The target was an HTH cro/C1-type domain-containing protein from Actinomycetota, possibly a single domain of a longer chain. The site was a largely helical surface, rich in charged and polar side chains, with loops at its edges. The binder was a 94-residue minibinder that met it with its first two helices.

Target sequence: MPKAIIRKPSESTMKRDVKNMRAVLAERLYDLRSANEFSQAFLAELAGVDRKTINRIENGHFSPALDTIVRLSVALGIAPSDLLKK

Starting binder sequence: SEKYEKKLKLFAEDLEDAADTLDDADEDDEEEEELQDSISSYAARRLRKLKKEAGGSVKLRRKYGLKGVDVFRERGYTELADRIEAAIEDILLQ

Computed backbone of the complex, before any changes:
Amino acid sequence: MPKAIIRKPSESTMKRDVKNMRAVLAERLYDLRSANEFSQAFLAELAGVDRKTINRIENGHFSPALDTIVRLSVALGIAPSDLLKK
Amino acid sequence: SEKYEKKLKLFAEDLEDAADTLDDADEDDEEEEELQDSISSYAARRLRKLKKEAGGSVKLRRKYGLKGVDVFRERGYTELADRIEAAIEDILLQ
């Protein structure tokens, strides 16, 4: 990696980057759930998470804890990294 | 096909779940508006995916596309209902 001058990110840059990661997670979770023909309620039951948490994630309005990402990945039979990339 | 109809039913269920999420949100007006904007934006994304898969009759697409919209209207989220209904007409029913 090149040697970089460390720069504190602005609030607007931070919000944009979080929003972009939420969008990636939202689309990956929706695609994987839809491919399995799971309702949000059934995936929530399978993963041991709240149904409304899945709805918030899939609408790009929530940053879940790592534990939630792991639970969803186990329920879907994938690696956690598959939820975090396009 | 049967799989496409199930995806349409899931779209309607996802909208009902979003209405439940809005009902439970004890957020200020700004946070609720942001959530409604996100729901509308992502509904449009999902409608585009459903259109790409192309299947079922226009009647079937209208039935399940509009079913979730009616839930928003019944619960008083009229502006959100209008946005999603317009997206359904523009994206899924073309």

All structures and binding effects described here were computed, and none was measured. Each round altered the running best, initially the starting design, and was compared with it.

## Round 1: position 17

Changing aspartate 17 to asparagine, in the binder's first helix, was predicted to be helpful. The aspartate had formed a salt bridge with target Arg51. The neutral amide hydrogen-bonded to both Arg51 and Gln40 of the target and stayed against Asn55. An amide can donate as well as accept hydrogen bonds, which may suit this polar patch. This design became the running best.

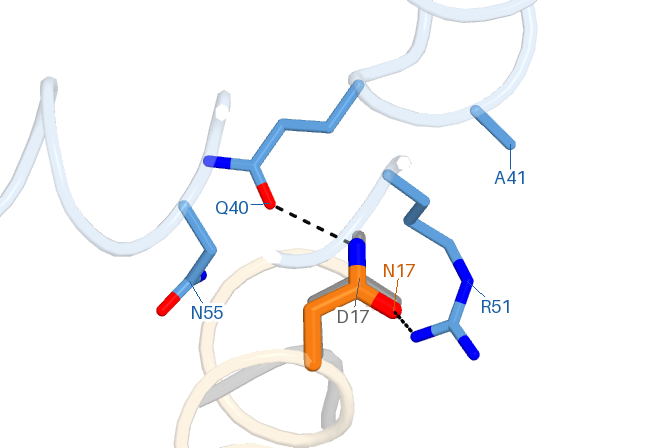
Aspartate 17 to asparagine, with the old side chain gray, the new one orange, and target Gln40, Arg51 and Asn55 blue. In every panel, a dashed line is a polar contact in that particular model; the text goes by what most predictions agree on, which may be fewer bonds.

## Round 2: positions 3, 10 and 14

Lysine 3 to arginine, leucine 10 to asparagine and aspartate 14 to glutamine, all in the first helix, were together predicted to be very harmful. The original residues had touched target Glu37, Phe38 and Arg33, respectively. The variant could not be placed reliably on the target, so no single change could be blamed, and it was dropped.

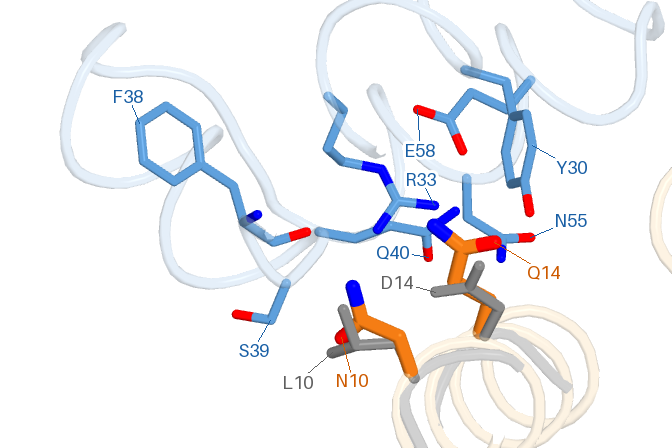
Leucine 10 to asparagine and aspartate 14 to glutamine, laid onto the earlier design's pose near target Arg33, Phe38 and Gln40.

## Round 3: positions 6, 17 and 18

The first helix next received lysine 6 to alanine, asparagine 17 to isoleucine and alanine 18 to glutamate, a combination predicted to be severely harmful. Its position on the target was uncertain. Neither alanine nor isoleucine could supply the side-chain hydrogen bonds made to target Glu37, Gln40 and Arg51, and glutamate put charge where alanine had grazed target Asn55 and Asn59. Any of these might have contributed, and none was kept.

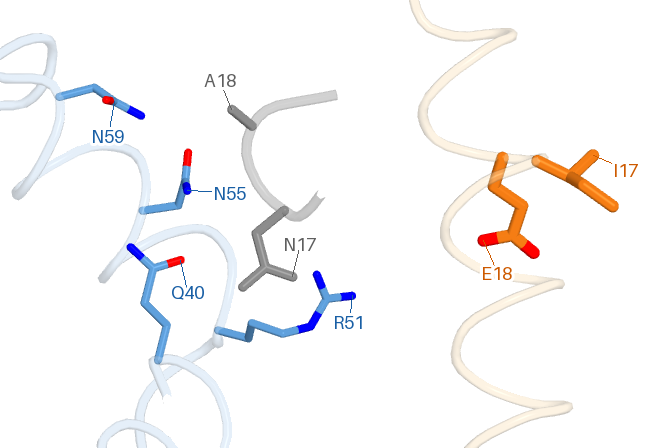
Asparagine 17 to isoleucine and alanine 18 to glutamate, laid onto the earlier design's pose near target Gln40, Arg51, Asn55 and Asn59.

## Round 4: position 60

Leucine 60 to glutamate, in the third helix, was predicted to be harmless. Neither side chain made lasting contact with the target, which probably explained the indifference. The running best kept its leucine.

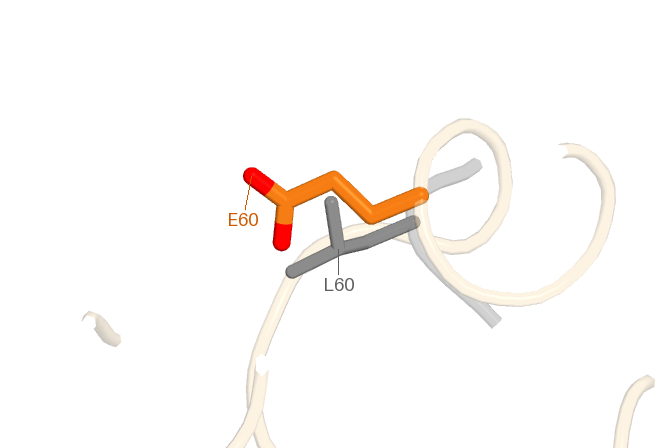
Leucine 60 to glutamate, with no target residue close enough to be drawn.

## Round 5: position 42

In the second helix, tyrosine 42 to lysine was predicted to be very harmful. The ring had rested against target Ala26, Asn59 and Gly60. Lysine gained a salt bridge with target Glu27 but left Ala26 and Gly60. Such small residues offer a surface that a broad ring can cover, and a slender charged chain was apparently a poor substitute. Tyrosine stayed.

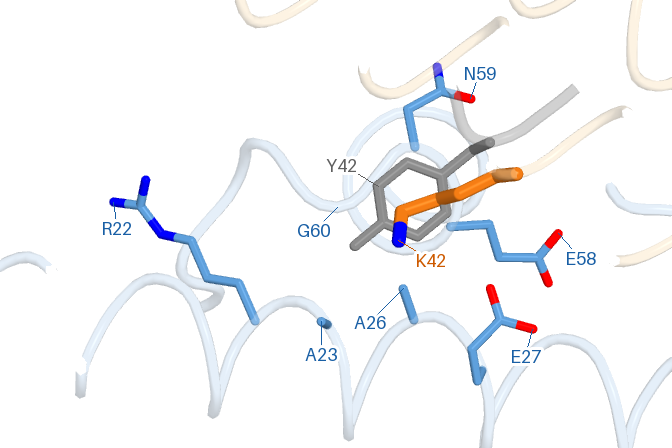
Tyrosine 42 to lysine beside target Ala26, Glu27, Asn59 and Gly60.

## Round 6: position 49

A harmful effect was predicted for lysine 49 to aspartate, farther along the second helix. Lysine had formed salt bridges with target Glu27 and Asp31 while lying against Tyr30. Aspartate brought a negative charge close to those same acids, presumably turning attraction into repulsion, and was rejected.

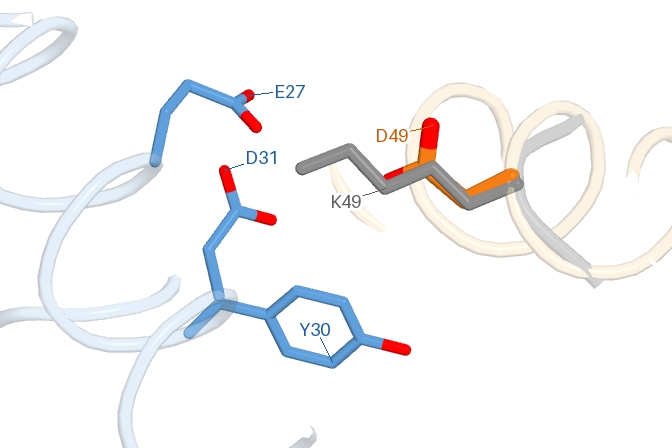
Lysine 49 to aspartate beside target Glu27, Tyr30 and Asp31.

## Round 7: position 14

Aspartate 14 to phenylalanine, in the first helix, was predicted to be strongly harmful. Aspartate had paired with target Arg33 and touched Gln40, although it sat near the like charge of Glu58. The ring instead met target Tyr30, Glu58 and Asn59, and binder Glu13 took up a salt bridge with Arg33. These contacts seemingly could not make up for replacing a small acid with a bulky hydrophobe in polar surroundings. Aspartate was retained.

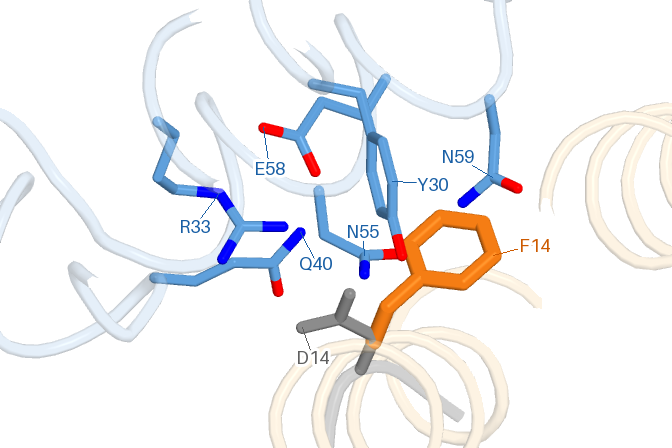
Aspartate 14 to phenylalanine among target Tyr30, Arg33, Gln40, Glu58 and Asn59.

## Round 8: position 49

The change of lysine 49 to histidine was predicted to be harmful. Shorter and mostly uncharged, histidine lost the salt bridges with target Glu27 and Asp31 and only brushed Tyr30. Together with round 6, this suggested that avoiding repulsion was not enough and that the position favored a long, positive side chain. Lysine remained.

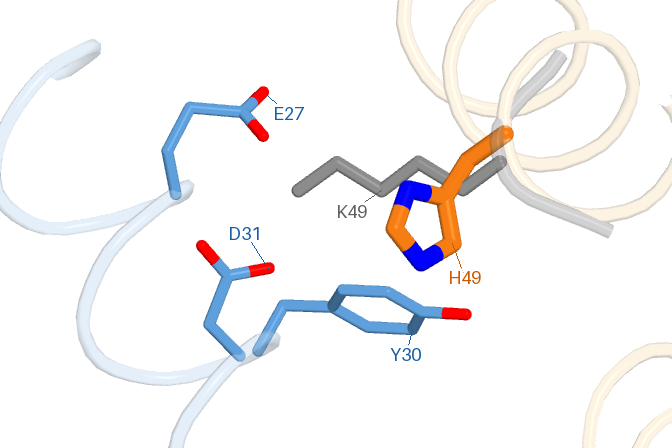
Lysine 49 to histidine near target Glu27, Tyr30 and Asp31.

## Round 9: position 21

Replacing threonine 21 with asparagine, in the first helix, was predicted to be harmful. Threonine had nestled against target Lys52, Asn55 and Arg56. Asparagine hydrogen-bonded to Asn55 and the Lys52 backbone but lost Arg56, while binder Asp24 lost some contact with Lys52. The fit of a compact, branched side chain may have mattered more than added hydrogen bonds. The change was discarded.

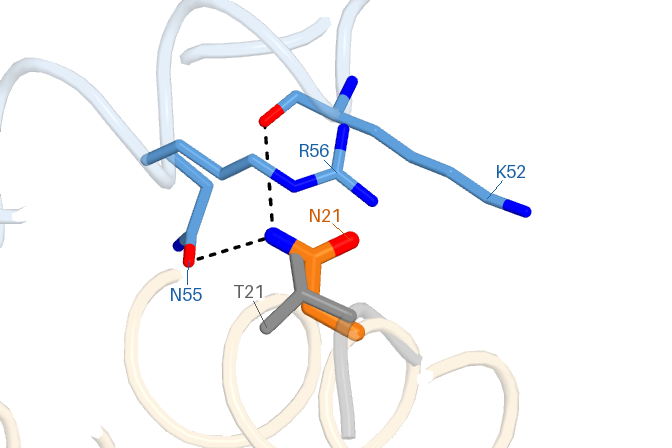
Threonine 21 to asparagine beside target Lys52, Asn55 and Arg56.

## Round 10: positions 3, 21 and 35

Lysine 3 to arginine and threonine 21 to valine in the first helix, with leucine 35 to isoleucine in the second, were jointly predicted to be helpful. Arginine added a salt bridge with target Glu37, which lysine had merely touched. Valine, shaped like threonine but nonpolar, kept the contacts with target Lys52, Asn55 and Arg56. Isoleucine stayed against target His61, now joined by binder Ser38. The benefit could not be assigned to any one change, and all three entered the running best.

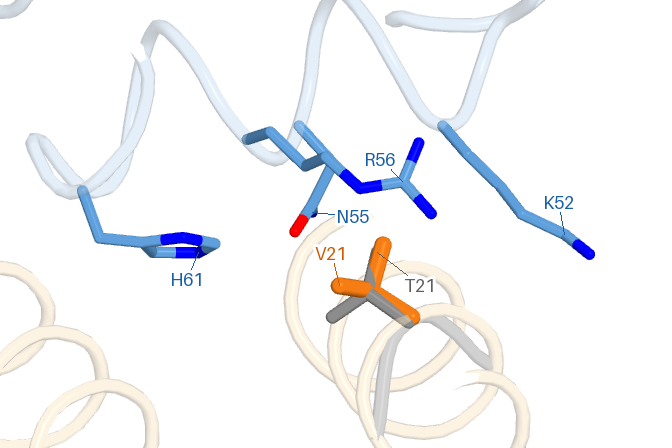
Threonine 21 to valine, with target Lys52, Asn55, Arg56 and His61.

## Round 11: position 45

Arginine 45 to tyrosine, in the second helix, was predicted to be harmless. Tyrosine gave up a salt bridge with target Glu27 but lay along Glu27, Tyr30 and Asp31, hydrogen-bonding to the last. Binder Arg46 and Lys49 also lost their bridges to Glu27, with Arg46 pairing with target Glu58 instead. Gains and losses apparently balanced, and arginine was kept.

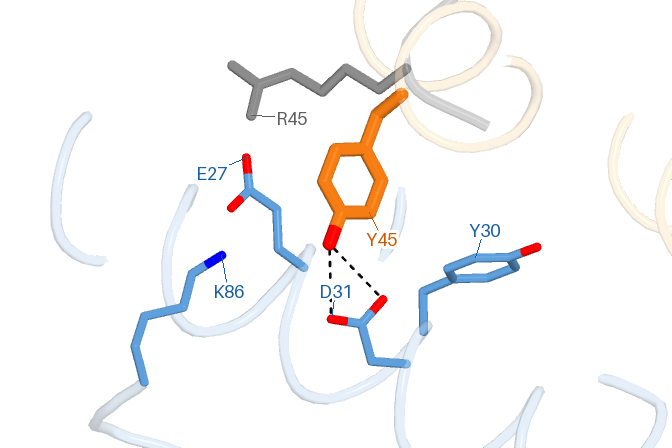
Arginine 45 to tyrosine near target Glu27, Tyr30 and Asp31.

## Round 12: positions 7, 45 and 46

The combination of lysine 7 to proline, arginine 45 to lysine and arginine 46 to tyrosine was predicted to be very harmful. Lys45 preserved the salt bridge with target Glu27. Tyr46 kept target Tyr30 and the Glu58 backbone but lost Glu27 and the Ala26 backbone. Lys7 had scarcely reached the target, but proline may have disturbed the first helix, where Arg3 lost target Glu37. The causes could not be separated, and the set was dropped.

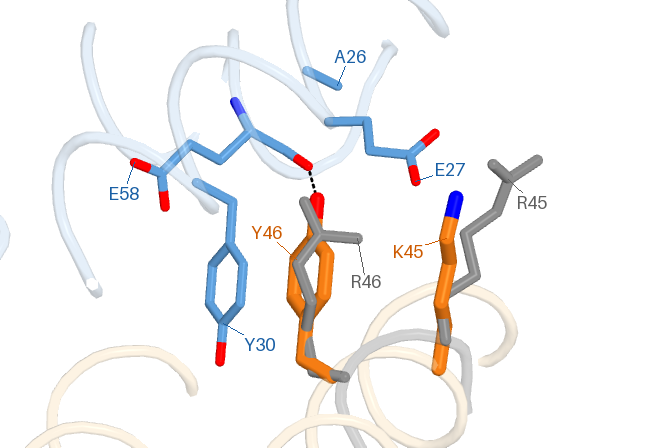
Arginine 45 to lysine and arginine 46 to tyrosine near target Ala26, Glu27, Tyr30 and Glu58.

## Round 13: position 10

On its own, leucine 10 to asparagine was predicted to be severely harmful. Leucine had leaned from the first helix onto the target loop of Glu37, Phe38 and Ser39. Asparagine hydrogen-bonded to that loop's backbone, but binder Arg3 lost its salt bridge with Glu37 and Lys6 lost contacts there too. Nonpolar packing probably seated the helix better, so this change may also have contributed in round 2. Leucine stayed.

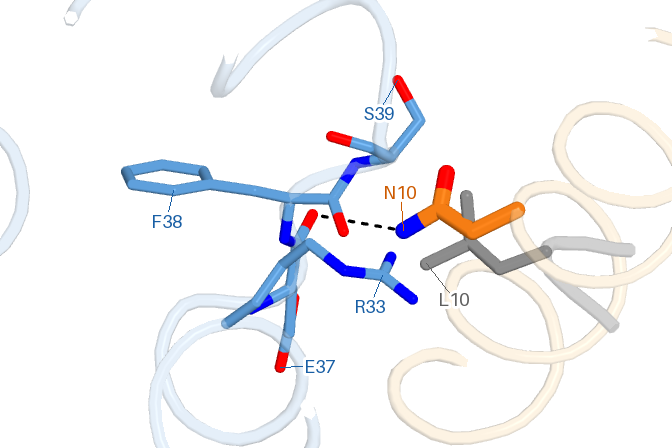
Leucine 10 to asparagine beside target Glu37, Phe38 and Ser39.

## Round 14: position 42

Tyrosine 42 to phenylalanine was predicted to be harmless. The ring still covered target Ala23, Ala26, Asn59 and Gly60, and also touched Glu27. Set beside the lysine of round 5, this implied that the ring mattered and the hydroxyl was dispensable. With no gain, the running best kept tyrosine.

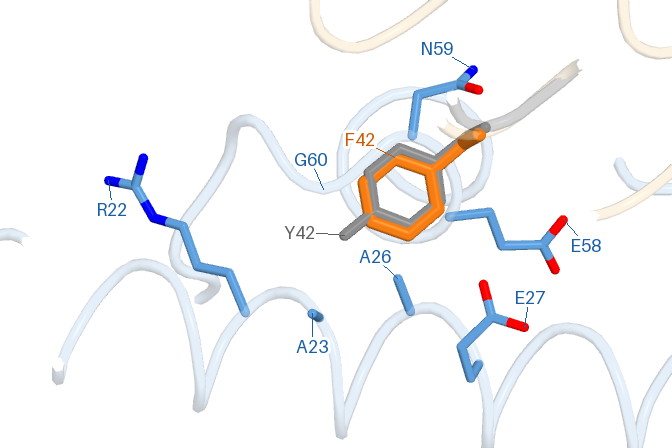
Tyrosine 42 to phenylalanine against target Ala23, Ala26, Asn59 and Gly60.

## Round 15: position 39

For isoleucine 39 to tyrosine, in the second helix, the predicted effect was harmful. Tyrosine kept isoleucine's contact with target Asn59 and added a hydrogen bond to Asn55. However, binder Ile35 left target His61, and binder Ser38 lost its hydrogen bond to the Asn59 backbone. The larger side chain may have displaced its neighbors, and it was not adopted.

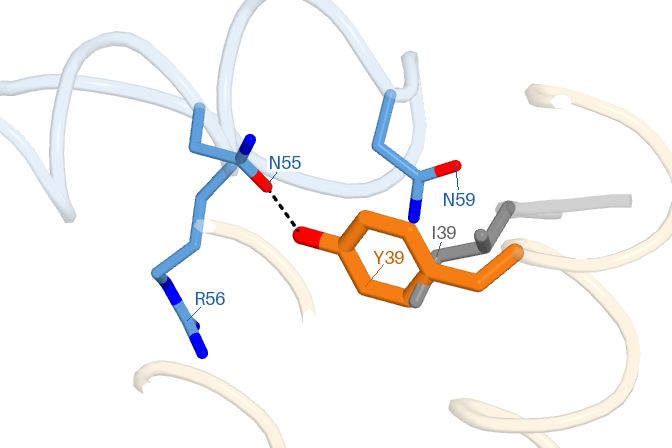
Isoleucine 39 to tyrosine near target Asn55, Arg56 and Asn59.

## Round 16: position 46

Arginine 46 to glutamine was predicted to be harmful. From the second helix, arginine had hydrogen-bonded to the backbone of target Ala26 and Glu58, paired with Glu27 and rested on Tyr30. Glutamine kept only Tyr30, probably lacking the reach and charge for the rest. Binder Tyr42 gained hydrogen bonds to target Gln40 and Glu58, apparently without making up the loss. Arginine remained.

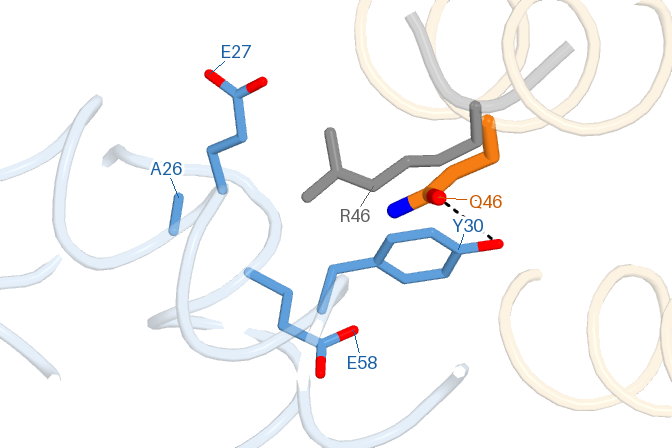
Arginine 46 to glutamine among target Ala26, Glu27, Tyr30 and Glu58.

## Round 17: positions 7, 13 and 46

Taken together, lysine 7 to tyrosine, glutamate 13 to histidine and arginine 46 to methionine were predicted to be very harmful. No dependable arrangement of the complex emerged. Lys7 and Glu13 had only skimmed target Ser34 and Ser39, whereas methionine could not reproduce arginine's polar bonds. That made position 46 a plausible but unproven cause, and the variant was set aside.

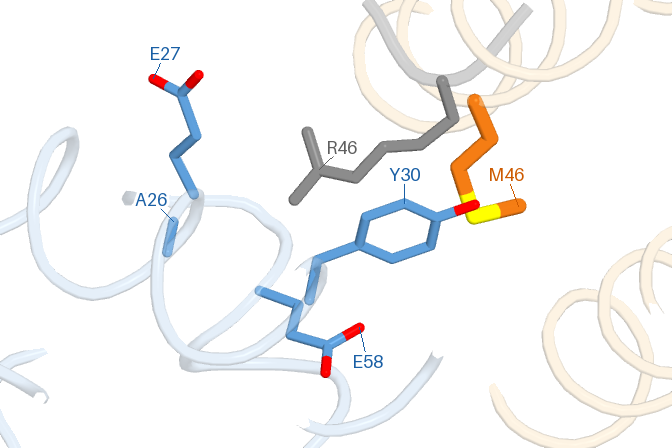
Arginine 46 to methionine, with target Ala26, Glu27, Tyr30 and Glu58.

## Round 18: position 6

Lysine 6 to leucine, in the first helix, was predicted to be harmless. Leucine still touched target Glu37 but gave up lysine's salt bridge and its hydrogen bond to the backbone. Binder Arg3 continued to pair with Glu37, perhaps making those bonds dispensable. The running best was left unchanged.

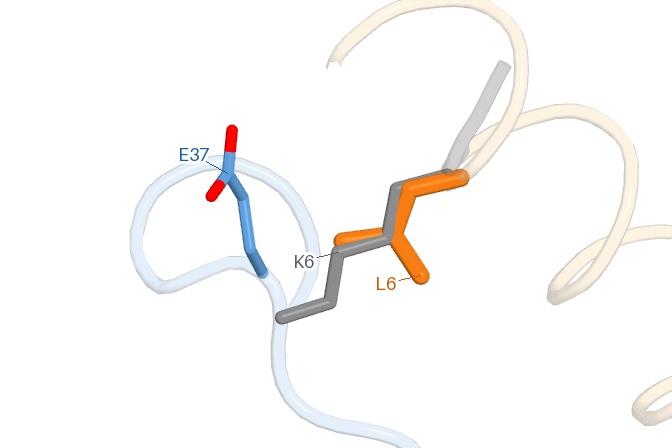
Lysine 6 to leucine beside target Glu37.

The best design overall came from round 10. It carried lysine 3 to arginine, aspartate 17 to asparagine, threonine 21 to valine and leucine 35 to isoleucine. It was predicted to bind far better than the starting design, and its interface was modelled with confidence.

Final binder sequence: SERYEKKLKLFAEDLENAADVLDDADEDDEEEEEIQDSISSYAARRLRKLKKEAGGSVKLRRKYGLKGVDVFRERGYTELADRIEAAIEDILLQ

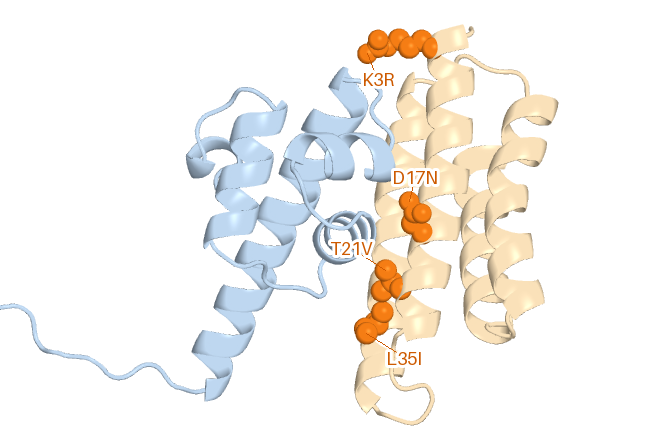
The final complex, with the target pale blue, the binder pale orange and the side chains that differ from the start as orange spheres.

Along the binder's first helix, the predictions favored leucine at position 10 against the target's Phe38 loop, aspartate at 14 facing Arg33, and asparagine at 17 between Gln40 and Arg51. A compact, branched residue suited position 21, although valine, like Arg3 and Ile35, was favored only as part of a group. Along the second helix, they favored isoleucine at 39, an aromatic ring at 42 over target Ala26 and Gly60, arginine at 46 reaching the target's backbone, and lysine at 49 facing Glu27 and Asp31. Positions 6, 45 and 60 each tolerated a quite different side chain.

The predictions argued against bulky rings at 14 and 39, asparagine at 10 and 21, lysine at 42, and loss of positive charge at 46 or 49. A new hydrogen bond or salt bridge tended not to pay when it came at the cost of existing packing.